The nanobody covered a patch of strands and adjoining loops on a DUF5666 domain-containing protein from Chloroflexota, a surface that mixes acidic and hydrophobic side chains. All structures were modelled, and every effect on binding came from computation rather than experiment.

Target: MALILFQFAVLSCAKAMTDSDLGIDRGLVSEVSALSLTTVNWFEIEAEAGTVIRFRAEGSLGEFTPSHLRQHMITGEPVLVSFVIRKGEKIAIEVEDSSLP

Starting nanobody: QVQLQESGGGLVQAGGSLRLSCAKSGRSSGRNIMGWFRQAPGKEREFVAAITGLGVLTNYADSVKGRFTILRDKGMNTAYLQMNSLEPEDTAVYYCAALEAGYTIGSGGFFWGQGTQVTVSS

In silico complex, binder last:
Amino acid sequence: MALILFQFAVLSCAKAMTDSDLGIDRGLVSEVSALSLTTVNWFEIEAEAGTVIRFRAEGSLGEFTPSHLRQHMITGEPVLVSFVIRKGEKIAIEVEDSSLP
Amino acid sequence: QVQLQESGGGLVQAGGSLRLSCAKSGRSSGRNIMGWFRQAPGKEREFVAAITGLGVLTNYADSVKGRFTILRDKGMNTAYLQMNSLEPEDTAVYYCAALEAGYTIGSGGFFWGQGTQVTVSS
Repeated sequence: MALILFQFAVLSCAKAMTDSDLGIDRGLVSEVSALSLTTVNWFEIEAEAGTVIRFRAEGSLGEFTPSHLRQHMITGEPVLVSFVIRKGEKIAIEVEDSSLP
Repeated sequence: QVQLQESGGGLVQAGGSLRLSCAKSGRSSGRNIMGWFRQAPGKEREFVAAITGLGVLTNYADSVKGRFTILRDKGMNTAYLQMNSLEPEDTAVYYCAALEAGYTIGSGGFFWGQGTQVTVSS
């Protein structure tokens, strides 16, 4: 069922889905898992109120290599993570520095 | 407060083109996912297109795919909707939207512009 062009993962509600649900979260990097020096497997952020959110990576996150994400853990500088949801998982699409304090 | 100001709407013949612009200003947690929605008379507001903060991902409603292109300037505070091959069915008020951190398009959590009218005549 939920497969065609597969950005629409959800119910058959006529106006509900346009693609896999796209979102953005902000937080402090708290854990990083790497597949290689340049390829992130998954990472976690701690959002406001202490909620931990895991993201899987399915490809390059640009400048946000595993070491860059770990640098954010050390410095405490927050990130913004844009993601899509697939099969209940958040897949990171892009990561950037958060510009607000 | 994020503030959004649309421009570029107007009247155009079927088959024509328009480019909408949306300027984002005010304080936010960073660059937002920006997008466009539209509302025809008597219908619910519907998704048209979205672009991520760095522009890595763009997404479109099926009804506009191949005809509309969403773009974002390098300053990251202006989004554009290039609308080509316009049809009378594209007639609507077009709203710029910015998604707040902690939300998805499906869950809501948008800041909205005031809307700009696009009218496509046959």

Numbering runs sequentially along each chain, not by an antibody scheme. Each step mutated the template, the best design up to that point.

## Step 1: CDR3

Leu99Met and Tyr103Arg changed binder residues that met target Ile24, the leucine by packing and the tyrosine by a backbone hydrogen bond. Predicted affinity was far lower. No reliable pose emerged, leaving the cause unclear.

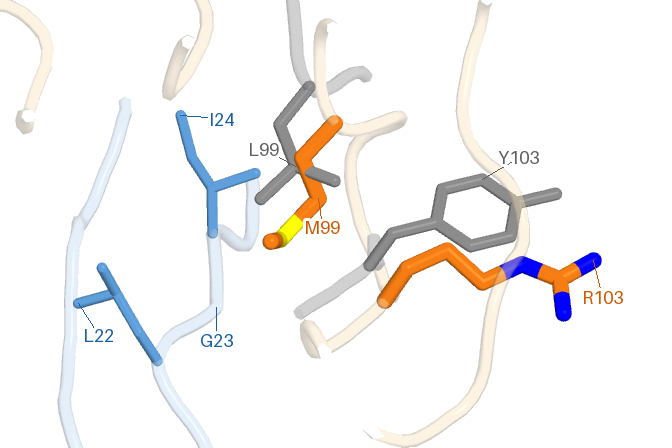
Leu99Met and Tyr103Arg by target Leu22, Gly23 and Ile24, with old side chains gray, new ones orange and the target blue. The close-ups each come from a single predicted structure, whose polar contacts are dashed; some don't hold up in repeat predictions, and the text doesn't count them.

## Step 2: CDR2 and CDR3

Gly53Phe, Val56Leu and Thr104Val came together. The CDR2 pair had backbone hydrogen bonds to target Glu94, and Thr104 bonded to target Asp21. The predicted loss was large. Val104 kept its packing but lacked the hydroxyl for that bond, while Phe53's added bulk may have caused the accompanying shift in pose.

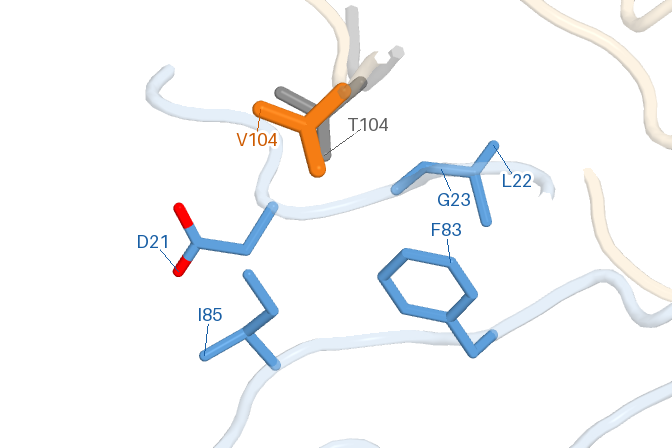
Thr104Val by target Asp21, Leu22 and Phe83.

## Step 3: CDR1 and CDR2

Gly30Ser altered a marginal contact, while Thr52Ile and Leu54Phe replaced residues that packed against and hydrogen-bonded to target Glu94. Predicted affinity fell sharply. The complex could not be modelled with confidence, though losing the threonine hydroxyl plausibly contributed.

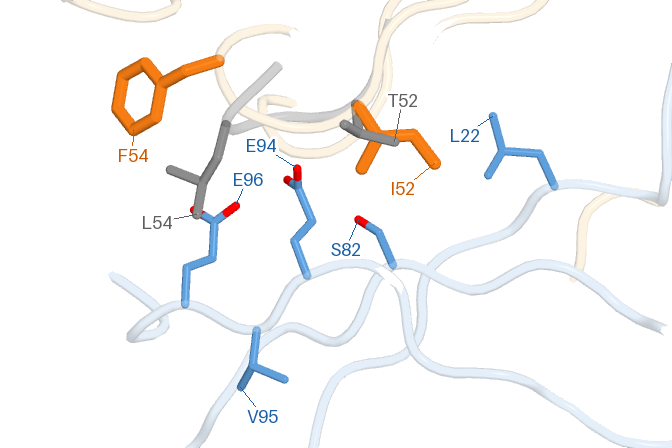
Thr52Ile and Leu54Phe, laid onto the earlier pose, by target Leu22 and Glu94.

## Step 4: CDR2 and CDR3

Val56Arg, Leu57Tyr and Gly106Ser were combined. Val56 had lain against target Ile93 and Glu94, Leu57 against target Leu22 and Ile93, and Gly106's backbone bonded to target Asp21. Predicted affinity was higher, and this became the template. Tyr57 also reached target Val84, Ser106 hydrogen-bonded to Asp21, and Arg56 stayed against Glu94. Broader hydrophobic cover and polar partners for the acids may have shared the credit.

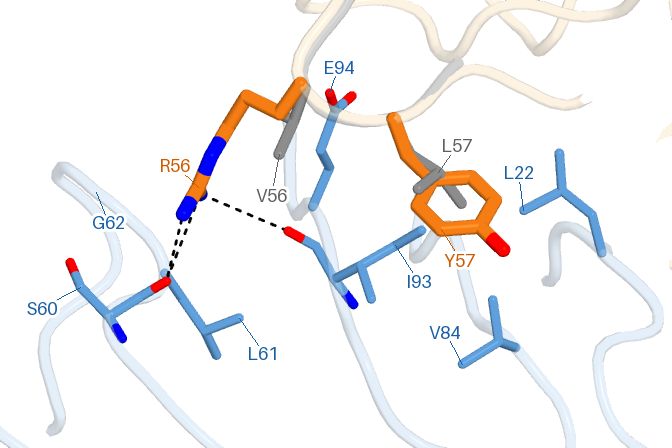
Leu57Tyr and Val56Arg by target Leu22, Val84, Ile93 and Glu94.

## Step 5: CDR1 and CDR3

Asn32Phe changed a residue grazing target Ile24 and Glu96, and Thr104Tyr one that touched target Asp21, Leu22, Gly23 and Phe83. A large predicted loss followed. Tyr104 reached target Met17 but gave up Asp21 and Leu22, probably a poor exchange.

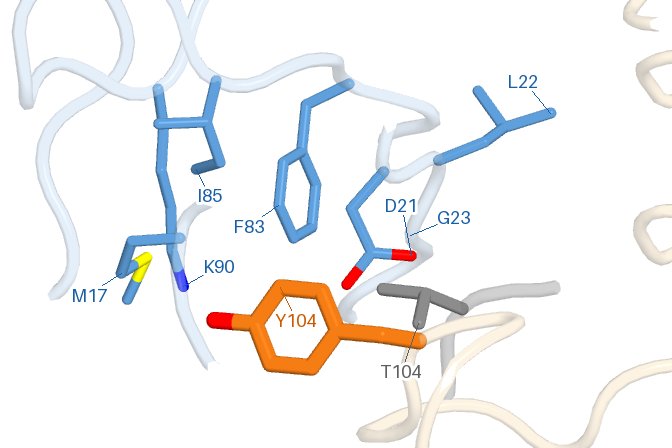
Thr104Tyr by target Met17, Asp21, Leu22 and Phe83.

## Step 6: CDR1

Ser28Thr and Ser29Asp sat beside the target's C-terminal loop, which Ser28 brushed and Ser29 held through backbone hydrogen bonds. The predicted gain made this the new template. Asp29 formed a salt bridge with target Arg26 and bonded to target Ser98, Ser99 and Leu100, while binder Asn32 gained a bond to target Glu96. Thr28 made no lasting contact, so the aspartate was the likelier contributor.

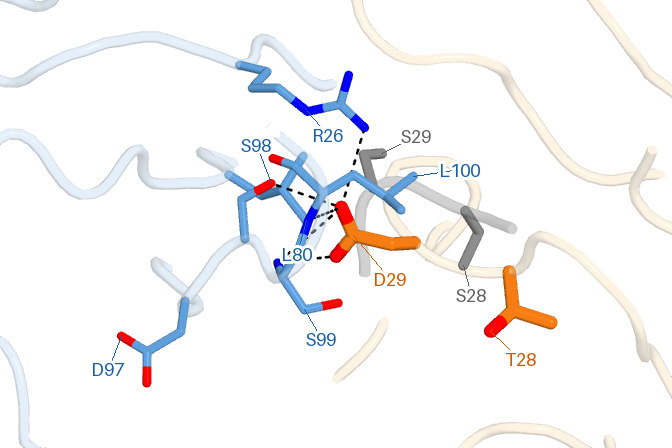
Ser29Asp and Ser28Thr by target Arg26, Ser98, Ser99 and Leu100.

## Step 7: all three CDRs

Gly30Pro, Arg56Lys and Gly102Ser came next. Gly30 made little contact, Arg56 now bonded to the backbone of target Ser60 and Ile93, and Gly102 paired with target Ile24's backbone. Predicted affinity was much lower. Ser102 kept its pairing, but Lys56 lacked the arginine's bonds to Ser60 and Ile93. Binder Asp29 lost its salt bridge, perhaps because the proline constrained CDR1.

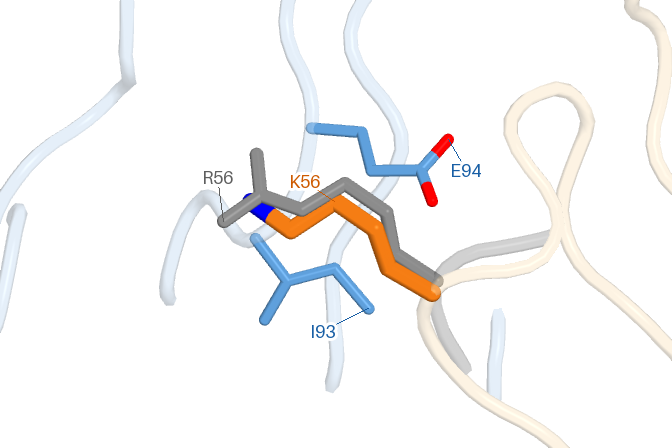
Arg56Lys by target Ile93 and Glu94, with the old binder laid onto the new pose.

## Step 8: CDR2

Ala50Leu and Gly55Ala enlarged residues that, respectively, skimmed target Leu22 and made a backbone bond to target Glu94. The pair brought a large predicted loss. Leu50 packed against Leu22 and Ala55 kept the bond, but binder Thr52 stopped packing against Glu94. The contacts explained little; the turn may need glycine's flexibility.

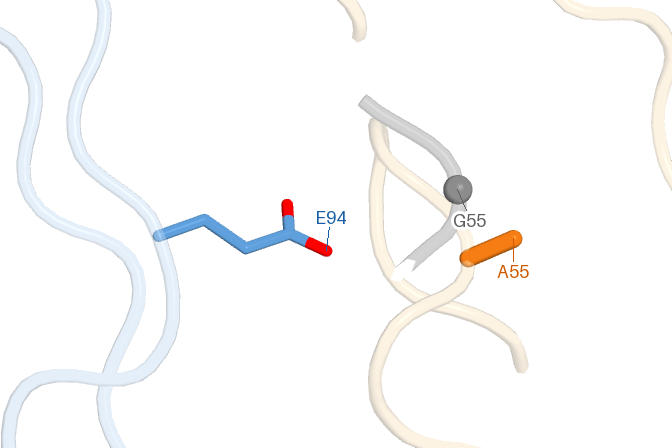
Gly55Ala by target Glu94.

## Step 9: CDR2 and CDR3

Thr52Ala, Tyr57Thr and Gly102Ser changed residues holding target Glu94, the Leu22–Val84–Ile93 patch and the Ile24 backbone, respectively. Predicted affinity was lower. Ser102 stayed paired, but Ala52 lost the Glu94 hydrogen bond and Thr57 reached only Ile93, suggesting that both were too small.

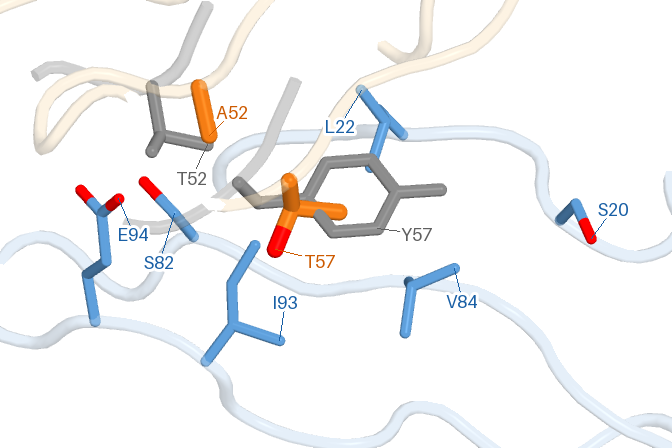
Tyr57Thr and Thr52Ala by target Leu22, Val84, Ile93 and Glu94.

## Step 10: CDR3

Tyr103His and Thr104Asn altered the stretch paired with target Ile24 and resting on target Asp21 through Gly23. The predicted loss was large. The hydrogen bonds to Ile24 and Asp21 survived, yet Asn104 no longer packed against target Leu22. A polar group alone may not suffice there, although the histidine could also have been responsible.

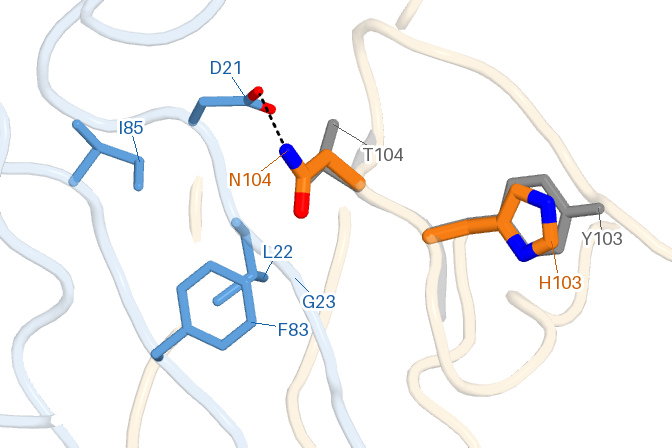
Thr104Asn and Tyr103His by target Asp21, Leu22 and Phe83.

## Step 11: CDR1 and CDR2

Asp29Ser, Arg56Ile and Tyr57Leu replaced the partners of target Arg26, Ser60 and the patch around Ile93. Predicted affinity dropped. Ser29 kept only a backbone bond to target Ser98, Ile56 lacked the Ser60 bond, and Leu57 missed Ile93. Any of these could have mattered.

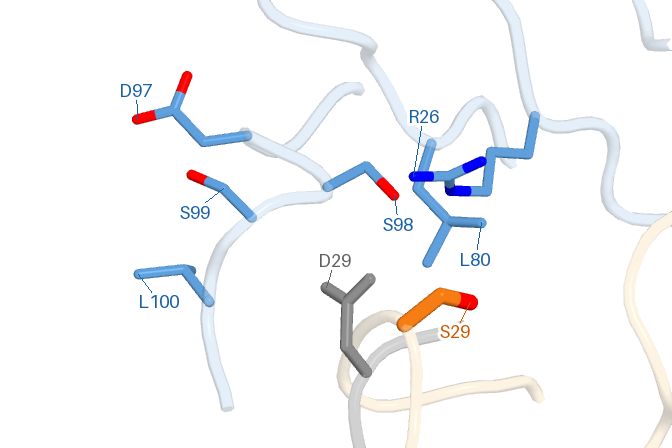
Asp29Ser by target Arg26 and Ser98.

## Step 12: CDR1

Asp29Phe alone replaced the carboxylate engaging target Arg26 and the C-terminal loop. The result was a predicted loss. Phe29 packed against target Arg26 and Leu100, but a ring evidently could not make up for the salt bridge and side-chain hydrogen bonds.

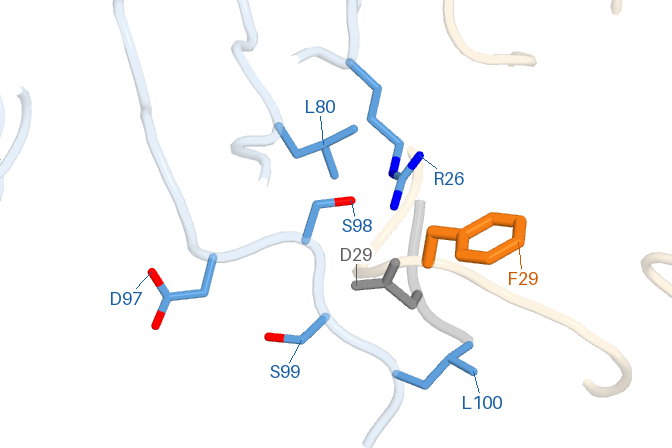
Asp29Phe by target Arg26, Ser98 and Leu100.

## Step 13: CDR1 and CDR2

Ile33Leu, Gly53Ser and Asn59Tyr were tried together. Ile33 covered target Leu22 through Ile24, Gly53's backbone bonded to target Glu94, and Asn59 grazed target Ser20. Predicted affinity was lower. Tyr59 gained contacts with Ser20 and Leu22, but Leu33 lost Ile24 and Ser53 traded Glu94 for target Glu96. The additions apparently did not repay the losses.

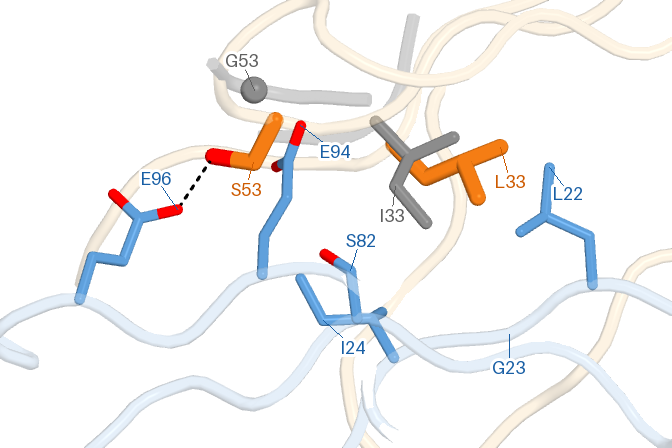
Ile33Leu and Gly53Ser by target Ile24, Glu94 and Glu96.

## Step 14: CDR2 and CDR3

Leu54Tyr, Tyr57Thr and Ile105Tyr changed a residue lying on target Glu94 and Glu96 and a pair packed against target Leu22. Predicted affinity fell steeply. Tyr54 kept its contacts, but neither Thr57 nor Tyr105 packed against Leu22, and Tyr105 lost a backbone bond to target Asp21. Uncovering the leucine was probably costly.

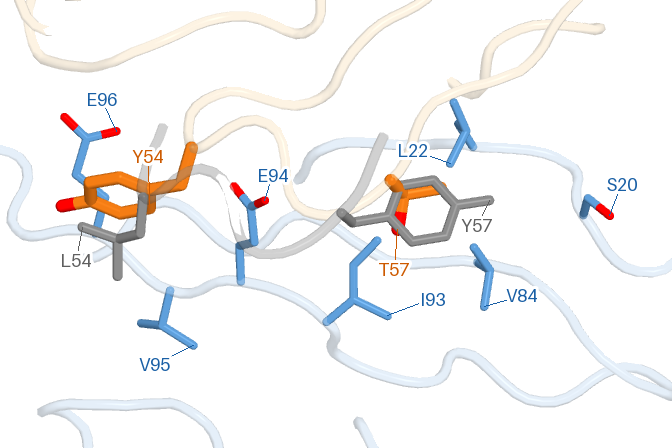
Leu54Tyr and Tyr57Thr by target Leu22, Ile93 and Glu94.

## Step 15: all three CDRs

Asp29His, Asn59Tyr and Thr104Phe replaced the partners of target Arg26, Ser20 (a faint contact) and Asp21. This gave a large predicted loss. All the rings found packing, but the Arg26 salt bridge and the Asp21 hydrogen bond from position 104 vanished, which likely outweighed it.

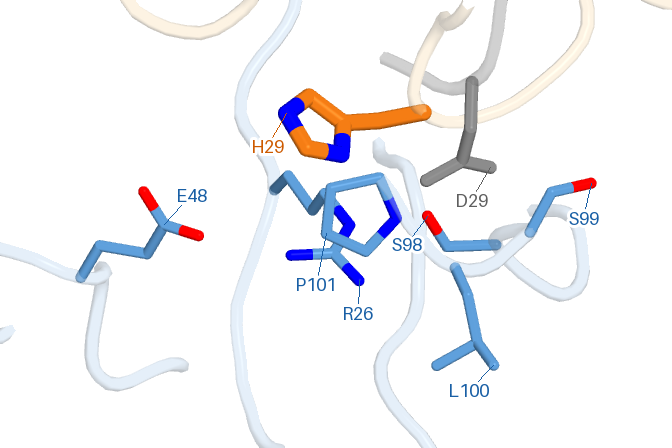
Asp29His by target Arg26, Ser98 and Pro101, with the old binder laid onto the new pose.

## Step 16: all three CDRs

Asp29Thr, Thr52Val and Ser106Asp changed side chains bonded to target Arg26, Glu94 and Asp21, respectively. Predicted affinity was far lower. Thr29 hardly touched the target, Val52 and binder residues 53 and 54 lost their Glu94 bonds, and Asp106 sat close to Asp21, where like charges presumably repelled.

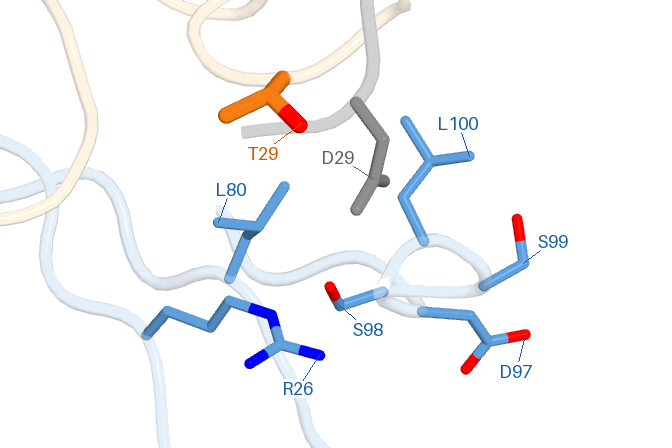
Asp29Thr by target Arg26, Ser98 and Leu100.

## Step 17: CDR1

Arg31Tyr replaced a residue with no stable target contact in the template. Predicted affinity was higher, and the mutation was kept. Tyr31 made no stable contact either, but binder Asn32 now packed against target Ile24. The contacts did not settle the cause, which may have been a better-positioned loop.

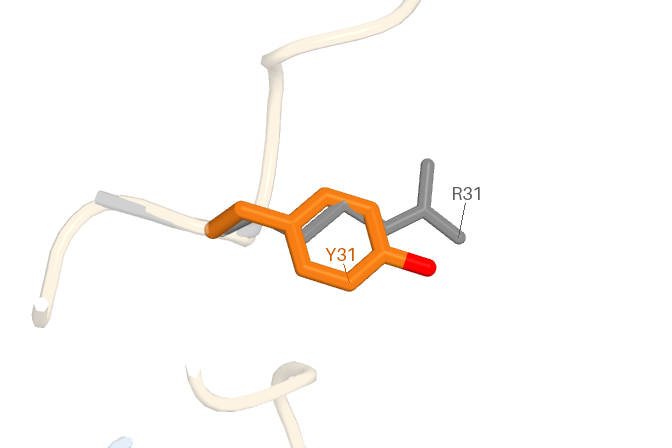
Arg31Tyr, with no target residue near enough to be drawn.

## The resulting design

The step 17 design was the best overall, with a confidently modelled interface and far higher predicted affinity than the start. It carried Ser28Thr, Ser29Asp, Arg31Tyr, Val56Arg, Leu57Tyr and Gly106Ser.

Final nanobody: QVQLQESGGGLVQAGGSLRLSCAKSGRTDGYNIMGWFRQAPGKEREFVAAITGLGRYTNYADSVKGRFTILRDKGMNTAYLQMNSLEPEDTAVYYCAALEAGYTISSGGFFWGQGTQVTVSS

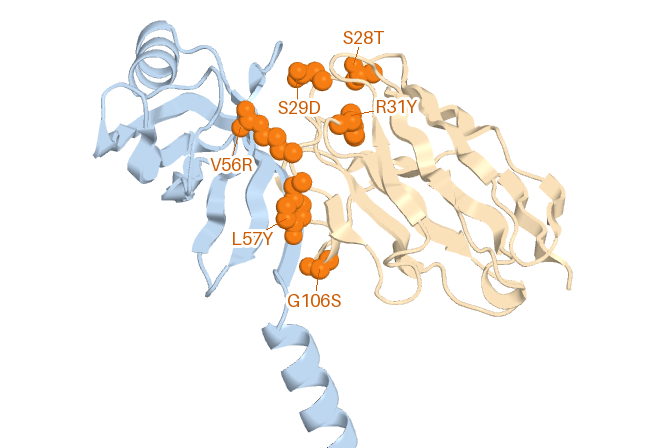
The final complex, with the target pale blue, the binder pale orange and the mutated side chains as orange spheres.

## What the target wants

The predictions favored a CDR3 whose backbone paired with target Leu22 and Ile24, with small hydroxyl side chains at binder positions 104 and 106 facing target Asp21. Every variant replacing Thr104 brought a large predicted loss, although each carried other mutations. The hydrophobic surface around target Leu22 suited binder Ile33, Ile105 and a large aromatic at 57.

Target Glu94 was best held by binder Thr52 and the backbone of residues 53 to 56, with glycines at 53 and 55 and arginine at 56. Target Arg26 and the C-terminal loop favored aspartate at binder position 29, and tyrosine was preferred to arginine at 31.

The predictions argued against trading these polar contacts for bulk, uncovering target Leu22, enlarging the CDR2 glycines, or placing an acid beside target Asp21.